# Designing an antibody Fv against a Brevundimonas MmcQ/YjbR protein

The target is an MmcQ/YjbR family DNA-binding protein from Brevundimonas.

Target sequence: MTKDEVDALIMALPGAEHSTAYGQPCWRIAGKFLTRLRAEDDSLALDVGSIERRDMLVEVDPEVFHITDHYRPYAYALIRIERVDPDWLKAELASRWRKVALAKLRKAHPEMAEAG

Starting binder, with VH and VL each numbered sequentially: VH: DVQLQESGPSLVKPSQTLSLTCSVTGDTKSFEALSWIRKFPGNRLEYMGYVPKNGPIYYNPSLKSRISITRDTSKNQYYLDLNSVTTEDTATYYCANEDNDYWGQGTLVTVSA VL: DIVLTQSPATLSVTPGNSVSLSCRASQSVVGFLHWYQQKSHESPRLLIKFGNRLASGIPSRFSGSGSGTDFTLSINSVETEDFGMYFCQQGIYQPPTFGGGTKLEIK

All structures and effects on binding here are a computational model's best guesses, not measurements.

## 1. VL F32Y

Is the VL F32Y variant predicted to be a poorer binder than the starting design, our first incumbent?

Result: Yes, poorer. VL F32 rests against target H18, P25 and W27. Tyrosine adds a hydrogen bond to the target's C26 backbone but loses W27, and the polar contact apparently cannot replace the aromatic one.

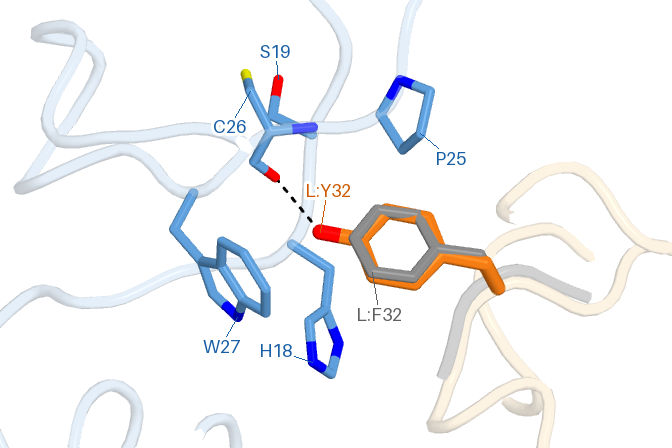
VL F32Y, with the old side chain in gray, the new one in orange, and target H18, S19, P25, C26 and W27 in blue. These views use one predicted model apiece and draw its polar contacts as dashes; some don't hold up in repeat predictions, and the text doesn't count them.

## 2. VH E98N

Does the VH E98N variant bind more tightly than the incumbent in the model?

Result: No, about as tightly. VH E98 only grazes target G23, and asparagine finds no lasting contact. VH Y50 trades some of its hold on target Y22 and G23 for a hydrogen bond to Q24. In this design, the glutamate seems to contribute little.

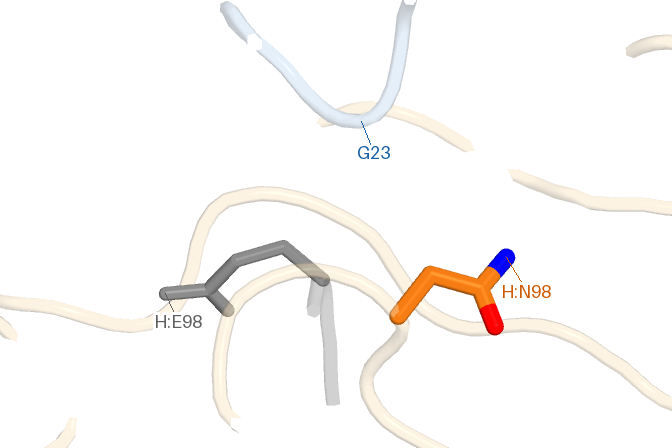
VH E98N beside target G23.

## 3. VH E32T

Does VH E32T do anything to predicted binding?

Result: Not really, it's neutral. Threonine gives up the glutamate's contact with target Y22, and VH D99 loses its hydrogen bond to target T20, while VL I92 picks up target K3. Either the losses are minor or the gain offsets them.

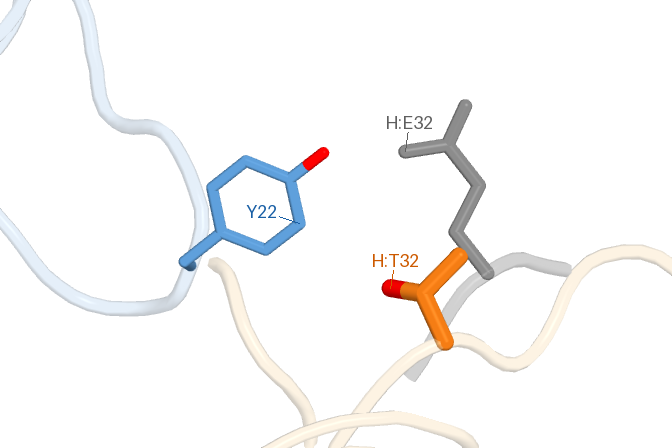
VH E32T beside target Y22.

## 4. VL S28H

Is the VL S28H variant expected to be a stronger binder?

Result: No, a far weaker one. VL S28 forms a hydrogen bond with target D4. The larger histidine may not fit where that small hydroxyl does, but the model cannot place this variant reliably, so the cause is uncertain.

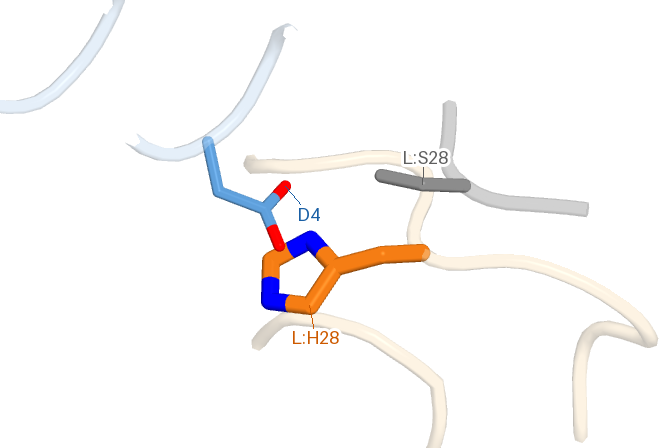
VL S28H with target D4.

## 5. VL F32I

Before VL F32I goes on an order sheet, is it predicted to hurt binding?

Result: Yes, binding suffers. Isoleucine keeps target H18 but loses P25 and W27, suggesting that a branched side chain cannot span this patch as a flat ring does. Hydrogen bonds from VH Y50 to the target's G23 backbone and from VL Y93 to target K3 also disappear.

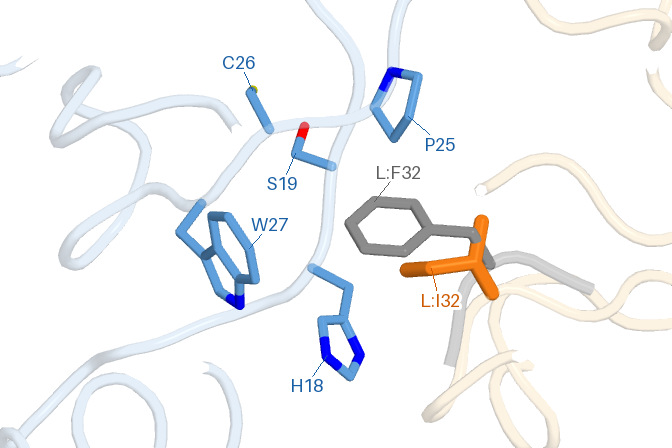
VL F32I with target H18, S19, P25, C26 and W27.

## 6. VL Y93R

Does VL Y93R compromise modelled binding?

Result: No, binding is intact. VL Y93 lies against target K3 and hydrogen-bonds to it. Arginine forms a salt bridge with target D42 but brings its positive charge close to K3, and these effects may cancel. VH E32 also loses target Y22, and VH D99 its bond to target T20. The starting design remains the incumbent.

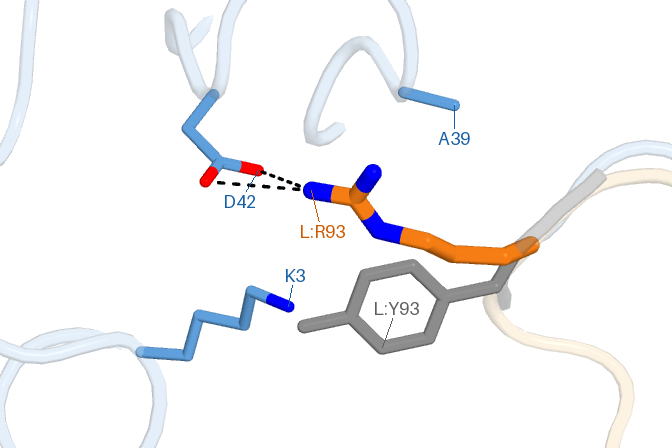
VL Y93R with target K3, A39 and D42.

## 7. VH A33L

Is the VH A33L variant predicted to be a poorer binder than the incumbent?

Result: No, it is a better binder and becomes the new incumbent. Alanine only brushes target Y22, and leucine only brushes Y22 and G23, so the benefit is probably indirect.

VH E98 now hydrogen-bonds to the backbone of both these loop residues, and VL V30 reaches target D4. Those gains appear to outweigh losing the VH E32 contact with target Y22 and the hydrogen bonds from VH Y50 and VH D99 to target G23 and T20.

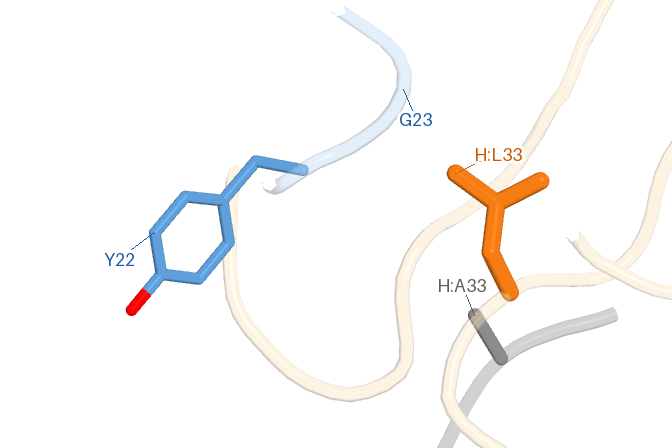
VH A33L beside target Y22 and G23.

## 8. VL F32Y

With VH A33L in place, does the VL F32Y variant bind more tightly in the model?

Result: No, far less tightly. Tyrosine again exchanges target W27 for a hydrogen bond to the C26 backbone. Although VH Y50 gains a bond to target Q24, VL V30, VL I92 and VL Q94 lose contact with target D4, K3 and A39, respectively. The added hydroxyl may unsettle the wider VL surface.

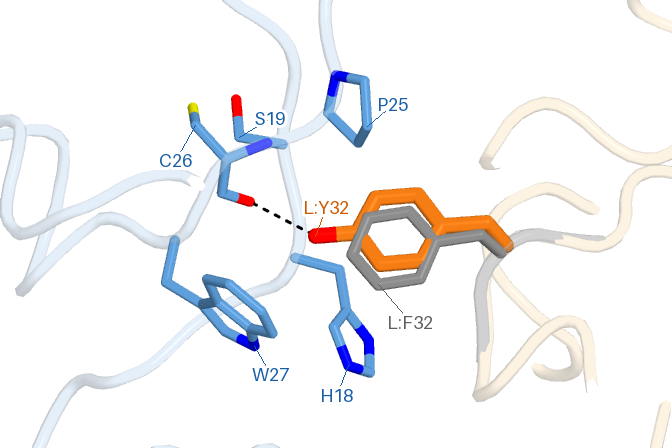
VL F32Y with target H18, S19, P25, C26 and W27.

## 9. VH P52L

Does VH P52L have any effect on computed binding?

Result: Not really, it's neutral. VH P52 has no stable partner on the target. Leucine reaches target Y22, but VH Y50 slips off neighbouring G23, so contact with this loop seems merely to be redistributed.

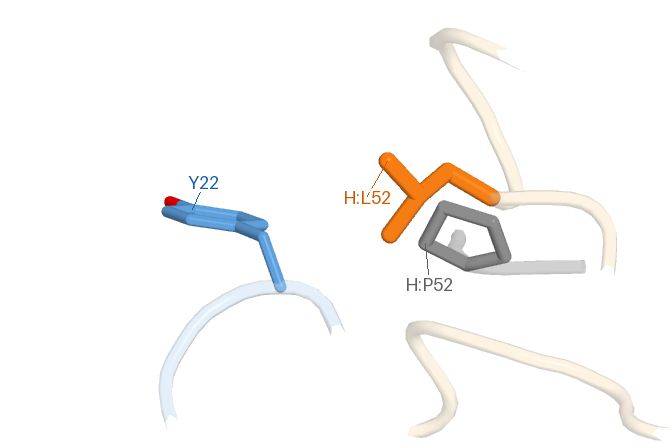
VH P52L beside target Y22.

## 10. VL V30L

Is the VL V30L variant predicted to be a stronger binder?

Result: No, it's weaker. VL V30 sits against K3, D4 and D7 on a target helix. Leucine keeps these and adds target W27, but VL I92 loses target K3 and L37, and VH E98 loses its bond to the target's Y22 backbone. In this setting, the extra bulk may cost other residues more than it gains.

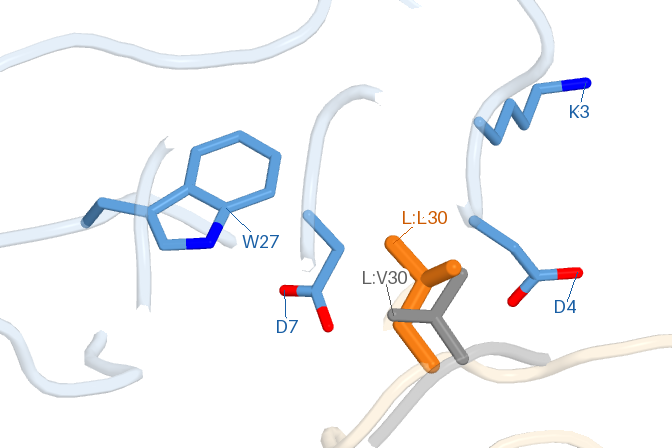
VL V30L with target K3, D4, D7 and W27.

## 11. VL F32W

Before VL F32W is ordered, should we expect it to hurt binding?

Result: No, it helps, and it joins VH A33L in the incumbent. Tryptophan preserves the phenylalanine's contacts with target H18, P25 and W27 and adds a hydrogen bond to the S19 backbone. Its broad ring system carries an NH donor, which likely lets it make a polar contact without giving up W27 as tyrosine does.

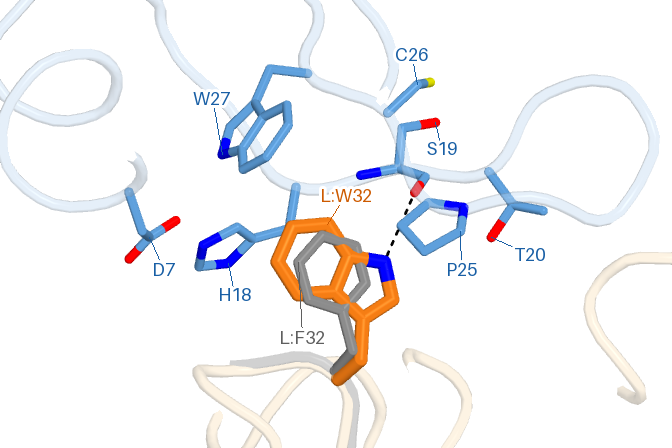
VL F32W with target residues including H18, S19, P25 and W27.

## 12. VH E98W

Does VH E98W compromise predicted binding?

Result: Yes, binding is compromised. VH E98 now lies against target T20 and hydrogen-bonds to the Y22 and G23 backbone, whereas tryptophan holds no contact. VH N54 gains target Y22, but VH L33, VH Y50 and VL V30 lose their packing against target Y22, G23 and D4, respectively.

Replacing this glutamate is harmless in variant 2, where it is hardly engaged. Its newer bonds, tryptophan's bulk or both could explain the difference.

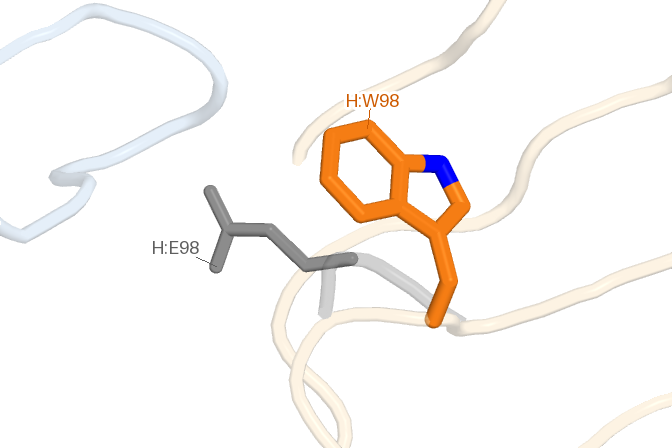
VH E98W, with the old binder laid onto the new pose and no target residue close enough to draw.

## 13. VL S28Y

Is the VL S28Y variant a poorer binder than the incumbent in the model?

Result: Yes, far poorer. Tyrosine leans on target D4 without making the serine's hydrogen bond, while VL V30 loses D4 and VL I92 loses target K3. A ring is probably a poor substitute for a small hydroxyl placed right beside the carboxylate.

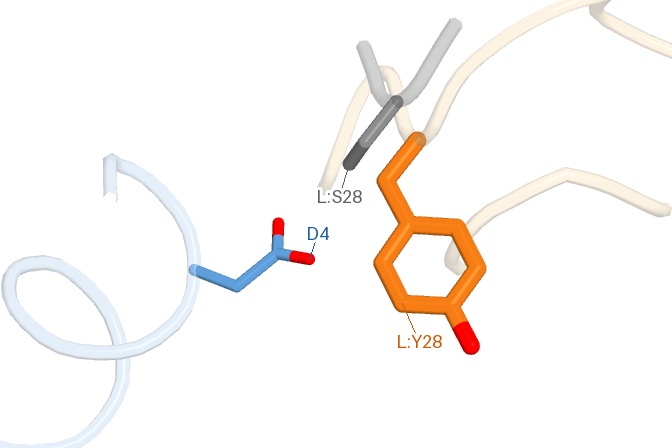
VL S28Y beside target D4.

## 14. VL S28W

Is the VL S28W variant expected to bind more tightly than the incumbent?

Result: No, far less tightly. Tryptophan also touches target D4 without hydrogen-bonding to it. Nothing is lost elsewhere this time, which points to a local cause: the missing bond, the added bulk or both.

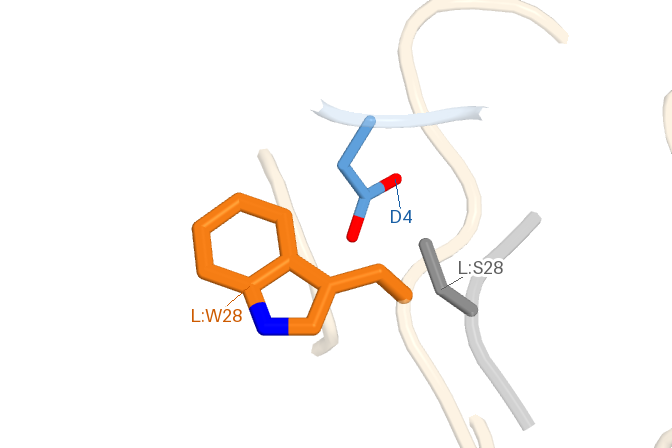
VL S28W beside target D4.

## 15. VL I92F

Does VL I92F do anything to modelled binding?

Result: Yes, it strengthens it, and the change is carried forward. Phenylalanine meets the same target residues as isoleucine, K3, P25 and L37, and may fill this largely nonpolar space more fully.

VL W32 also gains contact with target C26. VH E98 switches from resting against target T20 to hydrogen-bonding with it, while both it and VH L33 let go of target Y22. The contacts do not show which shift matters most.

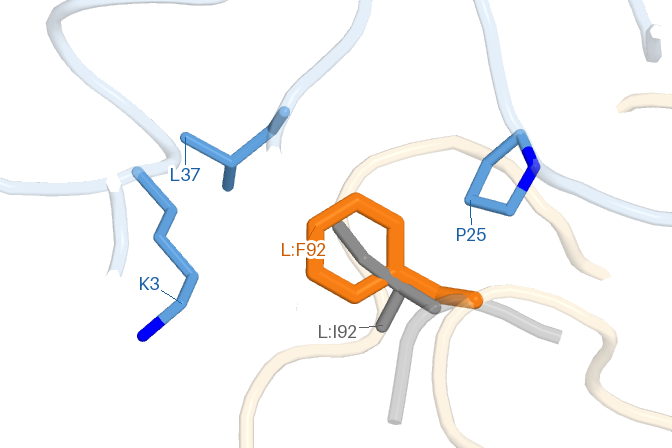
VL I92F with target K3, P25 and L37.

## 16. VL V30L

With VL W32 and VL F92 in place, is the VL V30L variant predicted to be a stronger binder?

Result: No, it binds about as well, so valine stays. Valine now touches target K3 and D7. Leucine adds D4, while VL Y93 stops lying against K3. Unlike in variant 10, VL position 92 keeps its contacts, which may be why leucine is tolerated.

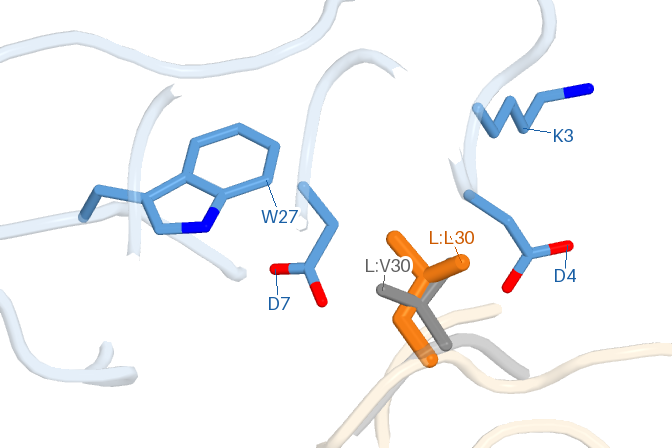
VL V30L with target K3, D4, D7 and W27.

## 17. VL Y93V

Before VL Y93V goes on an order sheet, does the model say it hurts binding?

Result: No, it's essentially neutral, and the incumbent stands. Valine loses the tyrosine's hydrogen bond and packing with target K3 and finds no replacement. Together with VL Y93R, this suggests that those contacts contribute little.

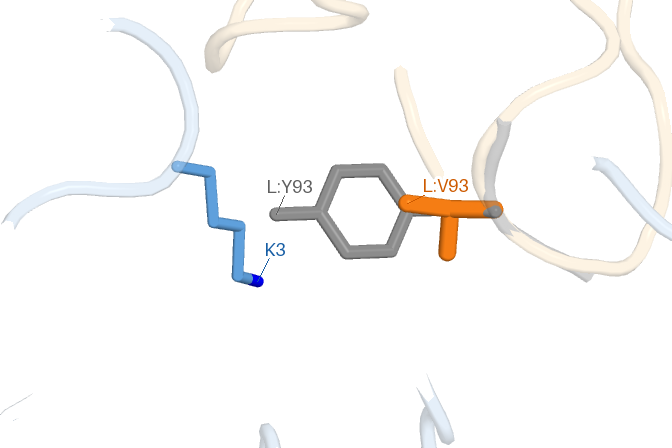
VL Y93V with target K3.

## 18. VL W32L

Does VL W32L compromise computed binding?

Result: Yes, severely. Leucine still touches target H18 and P25, but loses C26, W27 and the hydrogen bond to the S19 backbone. Every unfavorable change at this position loses target W27, which suggests that reaching it matters.

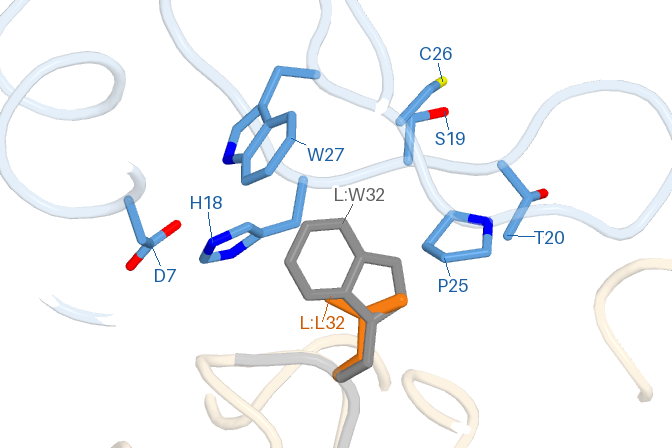
VL W32L with target residues including H18, S19, P25, C26 and W27.

## The final design

The best design combines VH A33L + VL F32W + VL I92F. It is predicted to bind far better than the starting design, and its interface is modelled with confidence.

Final sequence: VH: DVQLQESGPSLVKPSQTLSLTCSVTGDTKSFELLSWIRKFPGNRLEYMGYVPKNGPIYYNPSLKSRISITRDTSKNQYYLDLNSVTTEDTATYYCANEDNDYWGQGTLVTVSA VL: DIVLTQSPATLSVTPGNSVSLSCRASQSVVGWLHWYQQKSHESPRLLIKFGNRLASGIPSRFSGSGSGTDFTLSINSVETEDFGMYFCQQGFYQPPTFGGGTKLEIK

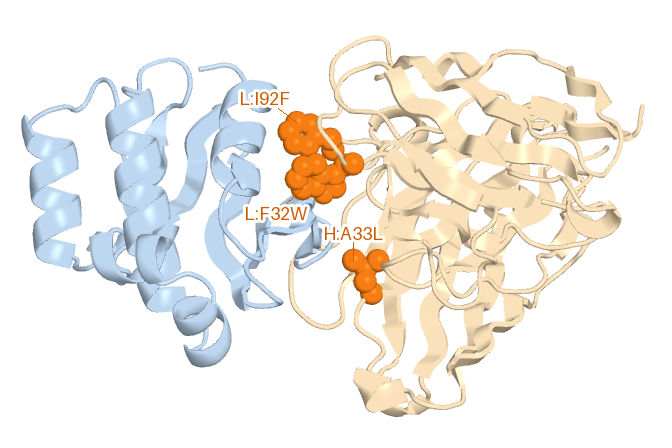
The final complex, with the target in pale blue, the binder in pale orange and the changed side chains as orange spheres.

## What this target wants

The predictions favor an interface carried mainly by VL. At VL 32 they favor tryptophan, which spans target H18, P25, C26 and W27 and hydrogen-bonds to the S19 backbone. At VL 92 they prefer phenylalanine to isoleucine against target K3, P25 and L37. Along the target helix, they favor a small hydrogen-bonding serine at VL 28 for D4, and a compact valine at VL 30 is enough for K3 and D7. VL F50 and VL R53 also contact target H18, but no variant tests them.

On VH, the predictions favor leucine at 33, apparently for its effect on other residues, together with glutamate at 98, which ends up hydrogen-bonded to target T20. The untested VH Y50 rests against target G23. VH 32, VH 52 and VL 93 tolerate the changes tried.

The predictions argue against bulky rings at VL 28, tryptophan at VH 98, and tyrosine, isoleucine or leucine at VL 32, where the side chain appears to need contact with target W27.